# Minibinder mutations against a DUF6314 domain

The binder covers a surface made mostly of β-strands on a DUF6314 domain-containing protein from Rhodobacterales, where hydrophobic side chains lie among polar and charged ones. All structures and outcomes here come from computational prediction, and none has been tested experimentally.

Target: MGSSSDLSCGASAPCLYGEEARDASLPGAAALFTRDGLAGRWHVRRRIRDARAGGTAQMEGEARFLPDAEGLRYEETGTLTLPGGQRLASGQVYLWRFDPLPRVLFADGRLFHLLDPSRLRTVIRHLCGEDLYTGRYRMHPARWEMLWHVRGPRKDQLSRIAYRRR

Starting binder: MRRRSKFFNMSFEDLYDEVKKGLIAPVQFYNILSPEEREEFRKVLEEYLKEAEKKLKTASPEEKKTLKGVIAILEWLLRFYFN

The predicted pose of the binder on its target:
């Protein structure tokens, strides 16, 4: 019994679609959180709830992961709408690095956090003063999310940030 | 290469006028500032907050609407960026 002479993938061949069957738009976390997996343009939506101030702020915008010498430069722009209806032009810049581990730096190079694709959680550092940042991320077939909880003397904020490829 | 926030060059009156017109107040790229520039930014926000609160005490009903918008923006920026 010889092997198949068909040059195309036959119905009996193993196929990775069973492992990724829900949506071909995004790969799994380990493949996504790489220079090639993140590069490009993403629609961003943020919802920020502040338990002490009340209400929900919302942001809509674009994030761009632009190749640079050591990984990706993350540039985000958008419009933030406060609970009272006030609108702000908002933006953020981060540096994403991948060797030896996925990590996010502030624009000046200081470490913001690590990102562990195998655990779906981030390693959080206490940033500037007494605020504790705790983060996790979630993978969905067509989007990925970061969930942040920031607690401090004057803050108790929950943020959900959703990314969809544009 | 670092870029300064527009707030470094915006007067209180400019901010008030943008809010009155319903324009988007310009806040971008905070995390590219040096520690010294972040401290300057914080001081400007606090100074403008004090000025807005002072003006609120004697403002007409129409001016109060704009001033409350200015205060909401300044308070949100201070809370979000500076704990």
């Amino acid at each position: 019994m010889g092997s198949s002479s068909d040059l195309s993938c036959g119905a009996s061949a193993p196929c990775l679609y069973g492992e990724e069957a829900r949506d071909a738009s995004l790969p799994g976390a380990a493949a996504l959180f790489t220079r090639d997996g993140l590069a490009g343009r993403w629609h961003v939506r943020r919802r920020i709830r502040d338990a002490r101030a009340g209400g929900t702020a919302q942001m809509e915008g674009e994030a761009r992961f632009l190749p640079d010498a050591e990984g990706l430069r993350y540039e985000e722009t958008g419009t933030l709408t406060l609970p009272g209806g006030q609108r702000l032009a908002s933006g953020q810049v981060y540096l994403w690095r991948f060797d030896p581990l996925p990590r996010v730096l502030f624009a000046d190079g200081r470490l913001f956090h690590l990102l562990d694709p195998s655990r779906l959680r981030t390693v959080i550092r206490h940033l500037c003063g007494e605020d504790l940042y705790t983060g996790r991320y979630r993978m969905h077939p067509a989007r990925w999310e970061m969930l942040w909880h920031v607690r401090g003397p004057r803050k108790d904020q929950l943020s959900r940030i959703a990314y969809r490829r544009r | 290469m670092r870029r300064r926030s527009k707030f470094f060059n915006m007067s209180f009156e400019d901010l008030y006028d943008e809010v009155k017109k319903g324009l988007i107040a310009p806040v971008q790229f905070y995390n590219i500032l040096s520690p010294e520039e972040r401290e300057e930014f914080r001081k400007v926000l606090e100074e403008y907050l004090k000025e807005a609160e002072k003006k609120l005490k004697t403002a007409s009903p129409e001016e109060k609407k704009t001033l409350k918008g200015v205060i909401a923006i300044l308070e949100w920026l201070l809370r979000f960026y500076f704990n």

Each candidate mutates the best design so far and is compared with it. Residues belong to the binder unless marked as the target's.

## I24P and F80Y

Together, I24P and F80Y are predicted to be advantageous, and both are kept. Loop residue P24 still packs against target R87, L88 and A89, though it loses T79. In helix 3, Y80 retains the backbone hydrogen bond to target K155 and adds packing against target I48 and Q157. A stiffer loop or the extra packing could explain the gain.

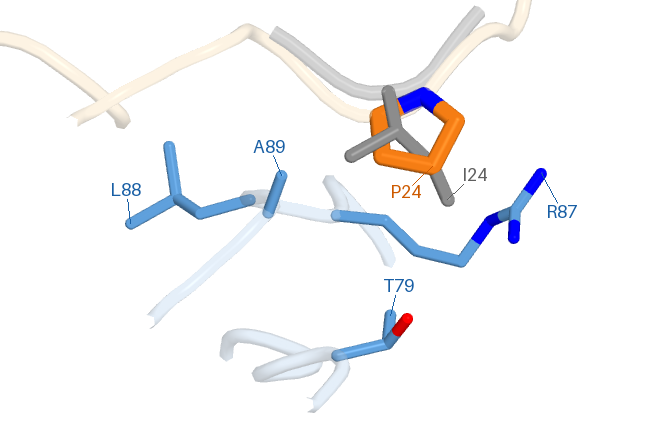
I24P beside target T79, R87, L88 and A89, with the old side chain gray, the new one orange and target residues blue. Each close-up shows one of several predicted models, with close polar atoms joined by dashes; the discussion ignores those that don't recur across predictions.

## R42K and I73V

R42K with I73V is predicted to be tolerated, leaving the best design so far unchanged. Position 42, in helix 2, has no lasting target contact either way. In helix 3, the smaller valine still reaches target Q86 and L88.

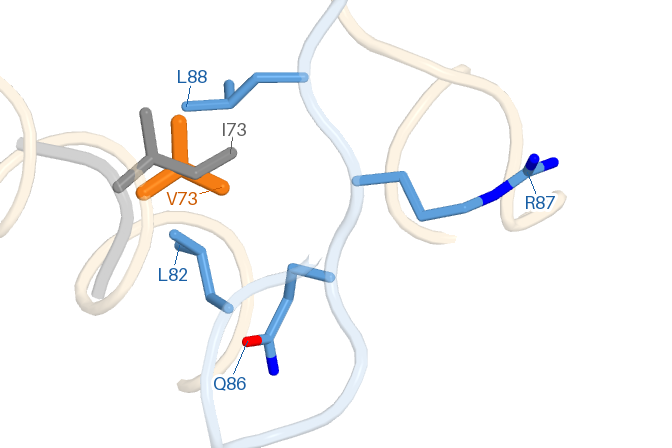
I73V with target L82, Q86, R87 and L88.

## I73V and L77S

Predicted binding is weaker with I73V and L77S, so neither stays. Since V73 was just tolerated, serine is the likelier cause: small and polar, it nearly loses leucine's contact with hydrophobic target L88. Y80's backbone bond to target K155 also disappears.

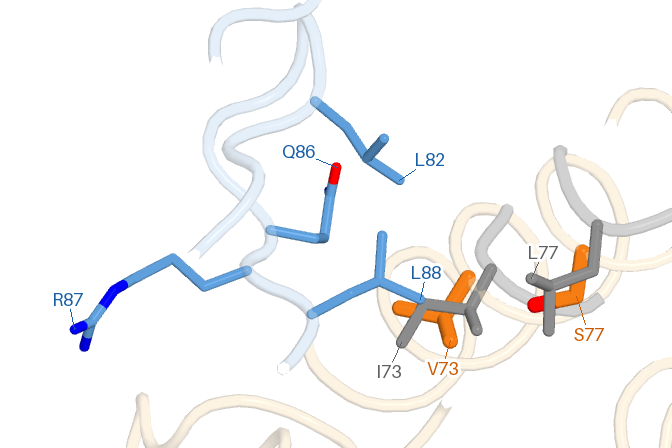
I73V and L77S near target L82, Q86, R87 and L88.

## Y80T and F82V

The calculation disfavors Y80T with F82V, and both are dropped. Threonine gives up the ring's packing on target I48 and only grazes target K155 and Q157. Position 82 has no stable target contact before or after. The binder shifts, breaking N31's hydrogen bond to the target V93 backbone.

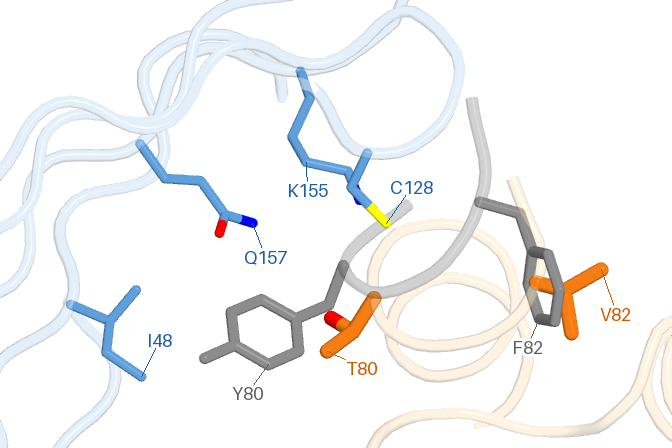
Y80T and F82V with target I48, C128, K155 and Q157.

## A25V and R38K

A25V and R38K are predicted to stabilize the complex, and both carry forward. V25 preserves the loop's backbone hydrogen bonds to target R87 and A89 and adds hydrophobic packing on L88. In helix 2, K38 gains a salt bridge to target D6 while remaining near the like-charged target R110. Either mutation could be responsible.

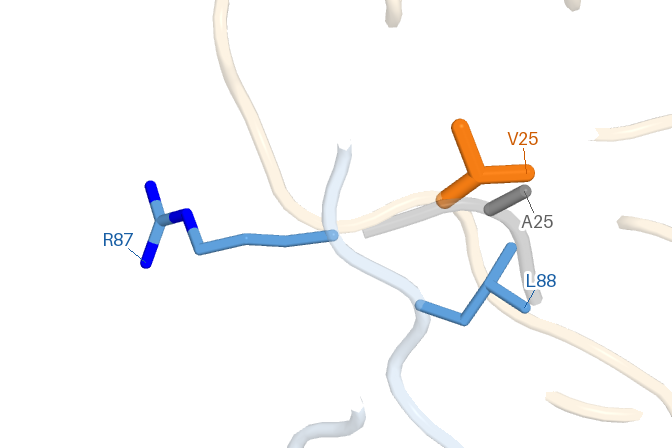
A25V beside target R87 and L88.

## N31L and Y80N

Predicted affinity decreases with N31L and Y80N, which are discarded. Leucine lacks the amide of loop residue N31, and the hydrogen bond to the target V93 backbone goes, leaving packing on target G91 and Q92. N80 hydrogen-bonds to target Q157 but loses I48, and the binder moves.

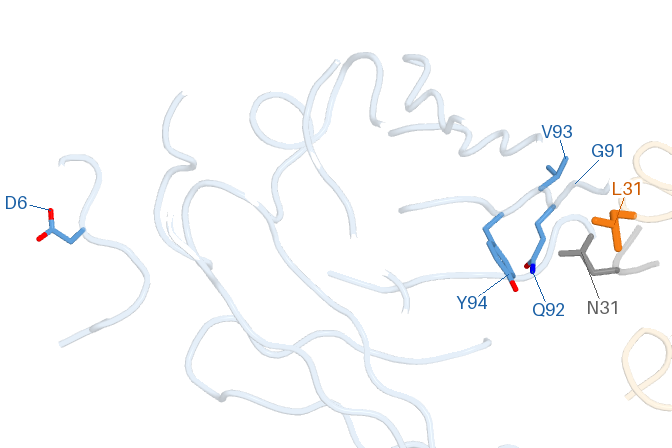
N31L with target D6, G91, Q92, V93 and Y94.

## G22L and F82S

G22L with F82S is predicted to be severely damaging and is set aside. Loop residue G22 had a backbone hydrogen bond to target R87, while F82 had no consistent target contact. The candidate cannot be placed reliably, so contacts cannot explain the loss.

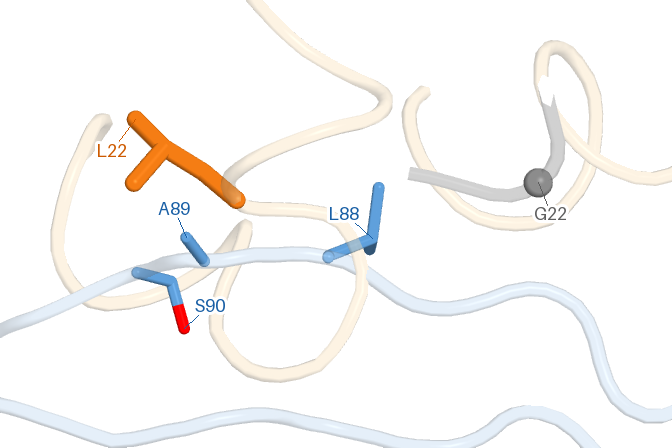
G22L, overlaid on the earlier design's pose, near target L88, A89 and S90.

## V27A and L77F

The calculation is about neutral on V27A and L77F, and neither is adopted. Loop residue A27 keeps both the packing on target L88 and the backbone bond to A89, so valine's bulk seems dispensable. F77 just brushes target L88, as leucine does in this comparison.

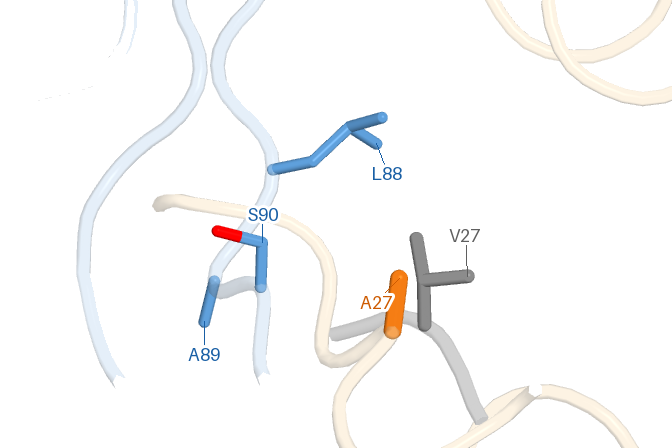
V27A beside target L88, A89 and S90.

## G22E and V25M

With G22E and V25M, predicted binding is far weaker, and the pair is dropped. Both positions had backbone bonds to target R87, but no dependable binding arrangement emerges. Replacing G22 is the feature shared with the G22L candidate, though methionine may contribute.

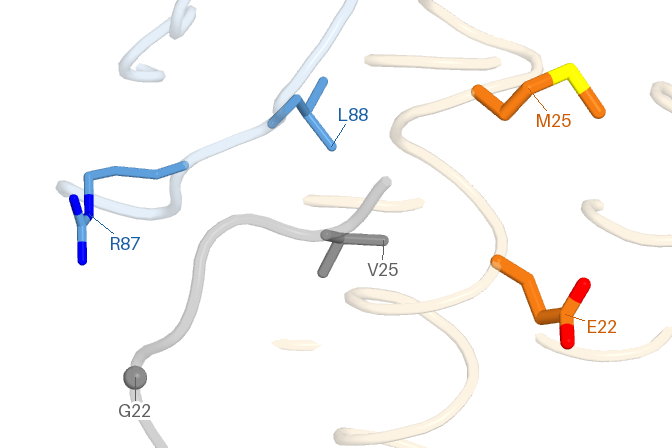
V25M and G22E, superimposed on the earlier design's pose, near target R87 and L88.

## V25P and Y80N

V25P and Y80N are predicted to destabilize the complex and are not kept. P25 retains its contacts with target L88 and A89 but loses the bond to R87, consistent with proline's missing backbone NH. N80 again trades packing on target I48 for a hydrogen bond to Q157, and W76 also loses target I48.

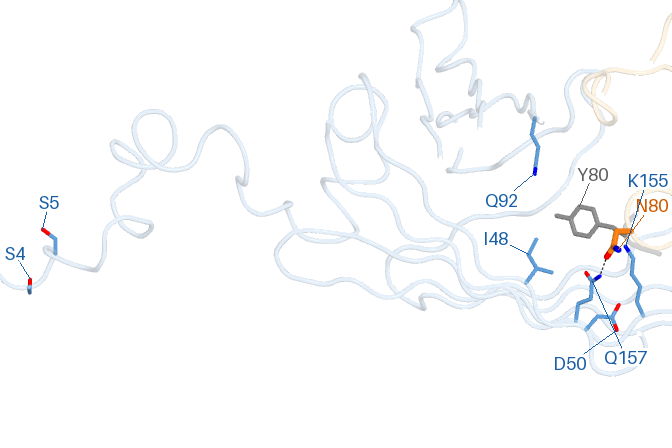
Y80N with target I48, D50, Q92, K155 and Q157.

## P61E and W76F

Predicted affinity hardly changes with P61E and W76F, so the best design so far stands. Both lie in helix 3, where position 61 makes no lasting target contact. F76 keeps target L80 and L82, loses I48 and A57, and gains L88. A smaller aromatic ring apparently suits this hydrophobic patch too.

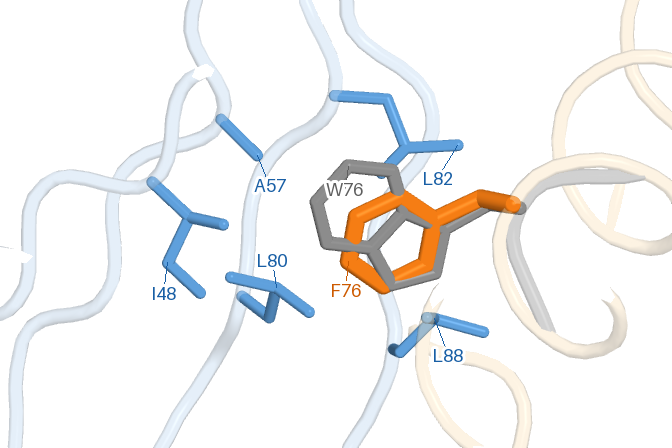
W76F among target I48, A57, L80, L82 and L88.

## P24I and V27P

P24I with V27P is strongly disfavored by the calculation and goes no further. I24, the starting residue, packs on target R87 and L88 rather than R87 and A89. P27 loses its packing on target L88 and its backbone bond to A89. Since alanine was tolerated here, proline's inability to donate that bond is a plausible cause.

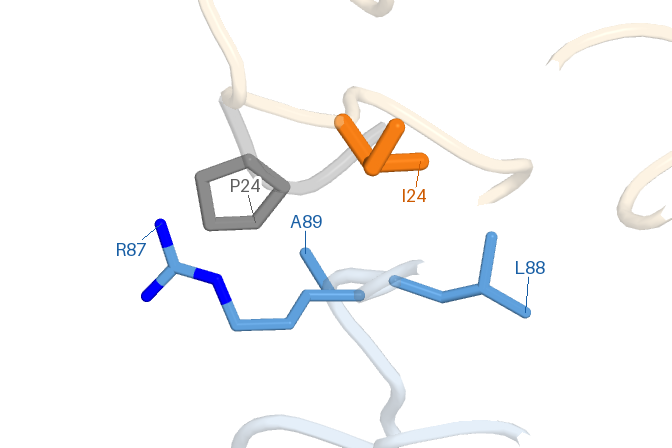
P24I beside target R87, L88 and A89.

## G22A and K38R

Predicted affinity decreases sharply with G22A and K38R, and neither is retained. The candidate has no reliable placement, leaving G22's bond to target R87 and K38's salt bridge to target D6 unaccounted for. Earlier designs accommodated R38, so suspicion falls on G22A. The loop may need glycine's backbone freedom, or have no room for even a methyl group.

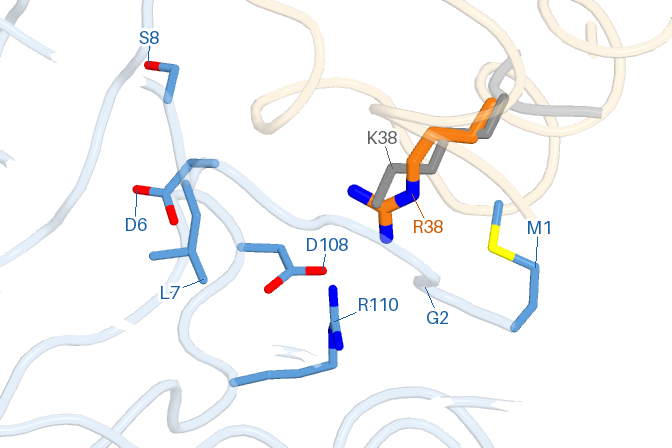
K38R with target D6, L7, D108 and R110.

## L23K and P26K

L23K and P26K are favored by the calculation and join the best design so far. Before and after, these loop positions only skim target R87 and A89, respectively, so their own contacts do not explain the gain. Elsewhere, P24 gains packing on target T79 and F29 on target Q92, perhaps through a small loop adjustment.

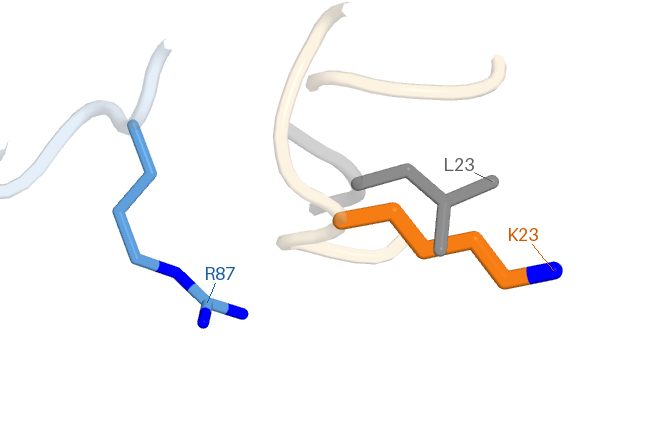
L23K beside target R87.

## L77Y and Y80H

L77Y with Y80H is predicted to be very damaging, and both are discarded. Y77 packs on target L88 as leucine did. The smaller, more polar H80 leaves target I48 to pack against and hydrogen-bond with Q157. V27 also loses its backbone bonds to target A89 and S90, so the loop's pairing may suffer too.

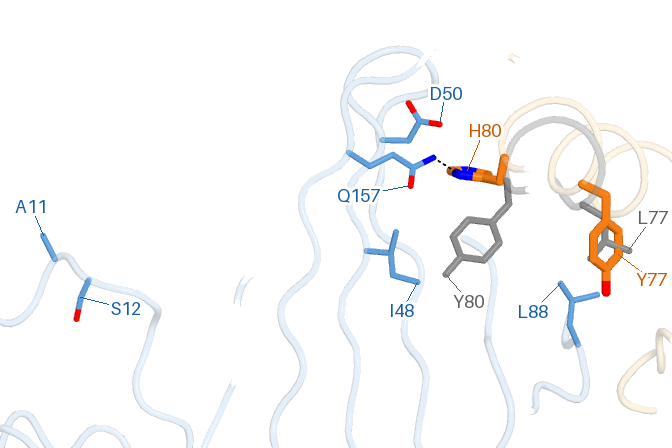
Y80H and L77Y with target I48, D50, L88 and Q157.

## The resulting design

The overall best combines L23K, I24P, A25V, P26K, R38K and F80Y. Its predicted binding is far stronger than the starting binder's, and its interface is modelled confidently.

Final binder: MRRRSKFFNMSFEDLYDEVKKGKPVKVQFYNILSPEEKEEFRKVLEEYLKEAEKKLKTASPEEKKTLKGVIAILEWLLRYYFN

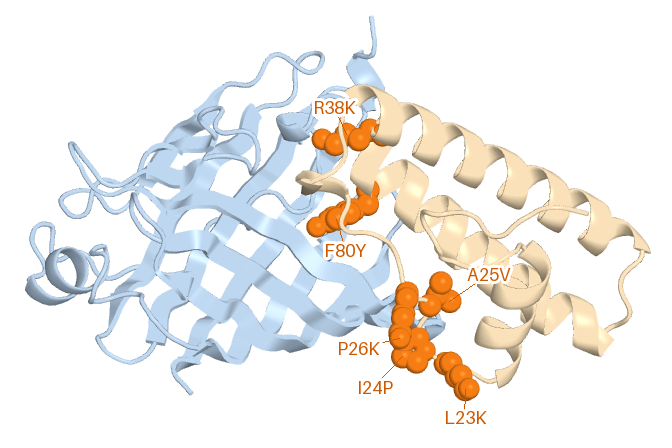
The final complex, with the target pale blue, the binder pale orange and side chains that differ from the start as orange spheres.

## What the target wants

The predictions favor a loop that pairs its backbone with the target strand from R87 to S90, using G22, V25 and V27. They favor glycine at 22, proline at 24, valine at 25 and valine or alanine at 27. Further along, F29 packs on target T77 and S90 to Q92, N31 hydrogen-bonds to the target V93 backbone, and I32 packs on that valine.

On helix 3, they favor hydrophobic cover for target I48, L80, L82 and L88: isoleucine or valine at 73, tryptophan or phenylalanine at 76, leucine or phenylalanine at 77, and tyrosine at 80. R79 supplies a salt bridge to target D50.

Disfavored candidates replace G22, put proline at 25 or 27, remove the amide at 31, or place smaller polar residues at 77 or 80. Because the mutations come in pairs, these individual preferences remain inferences.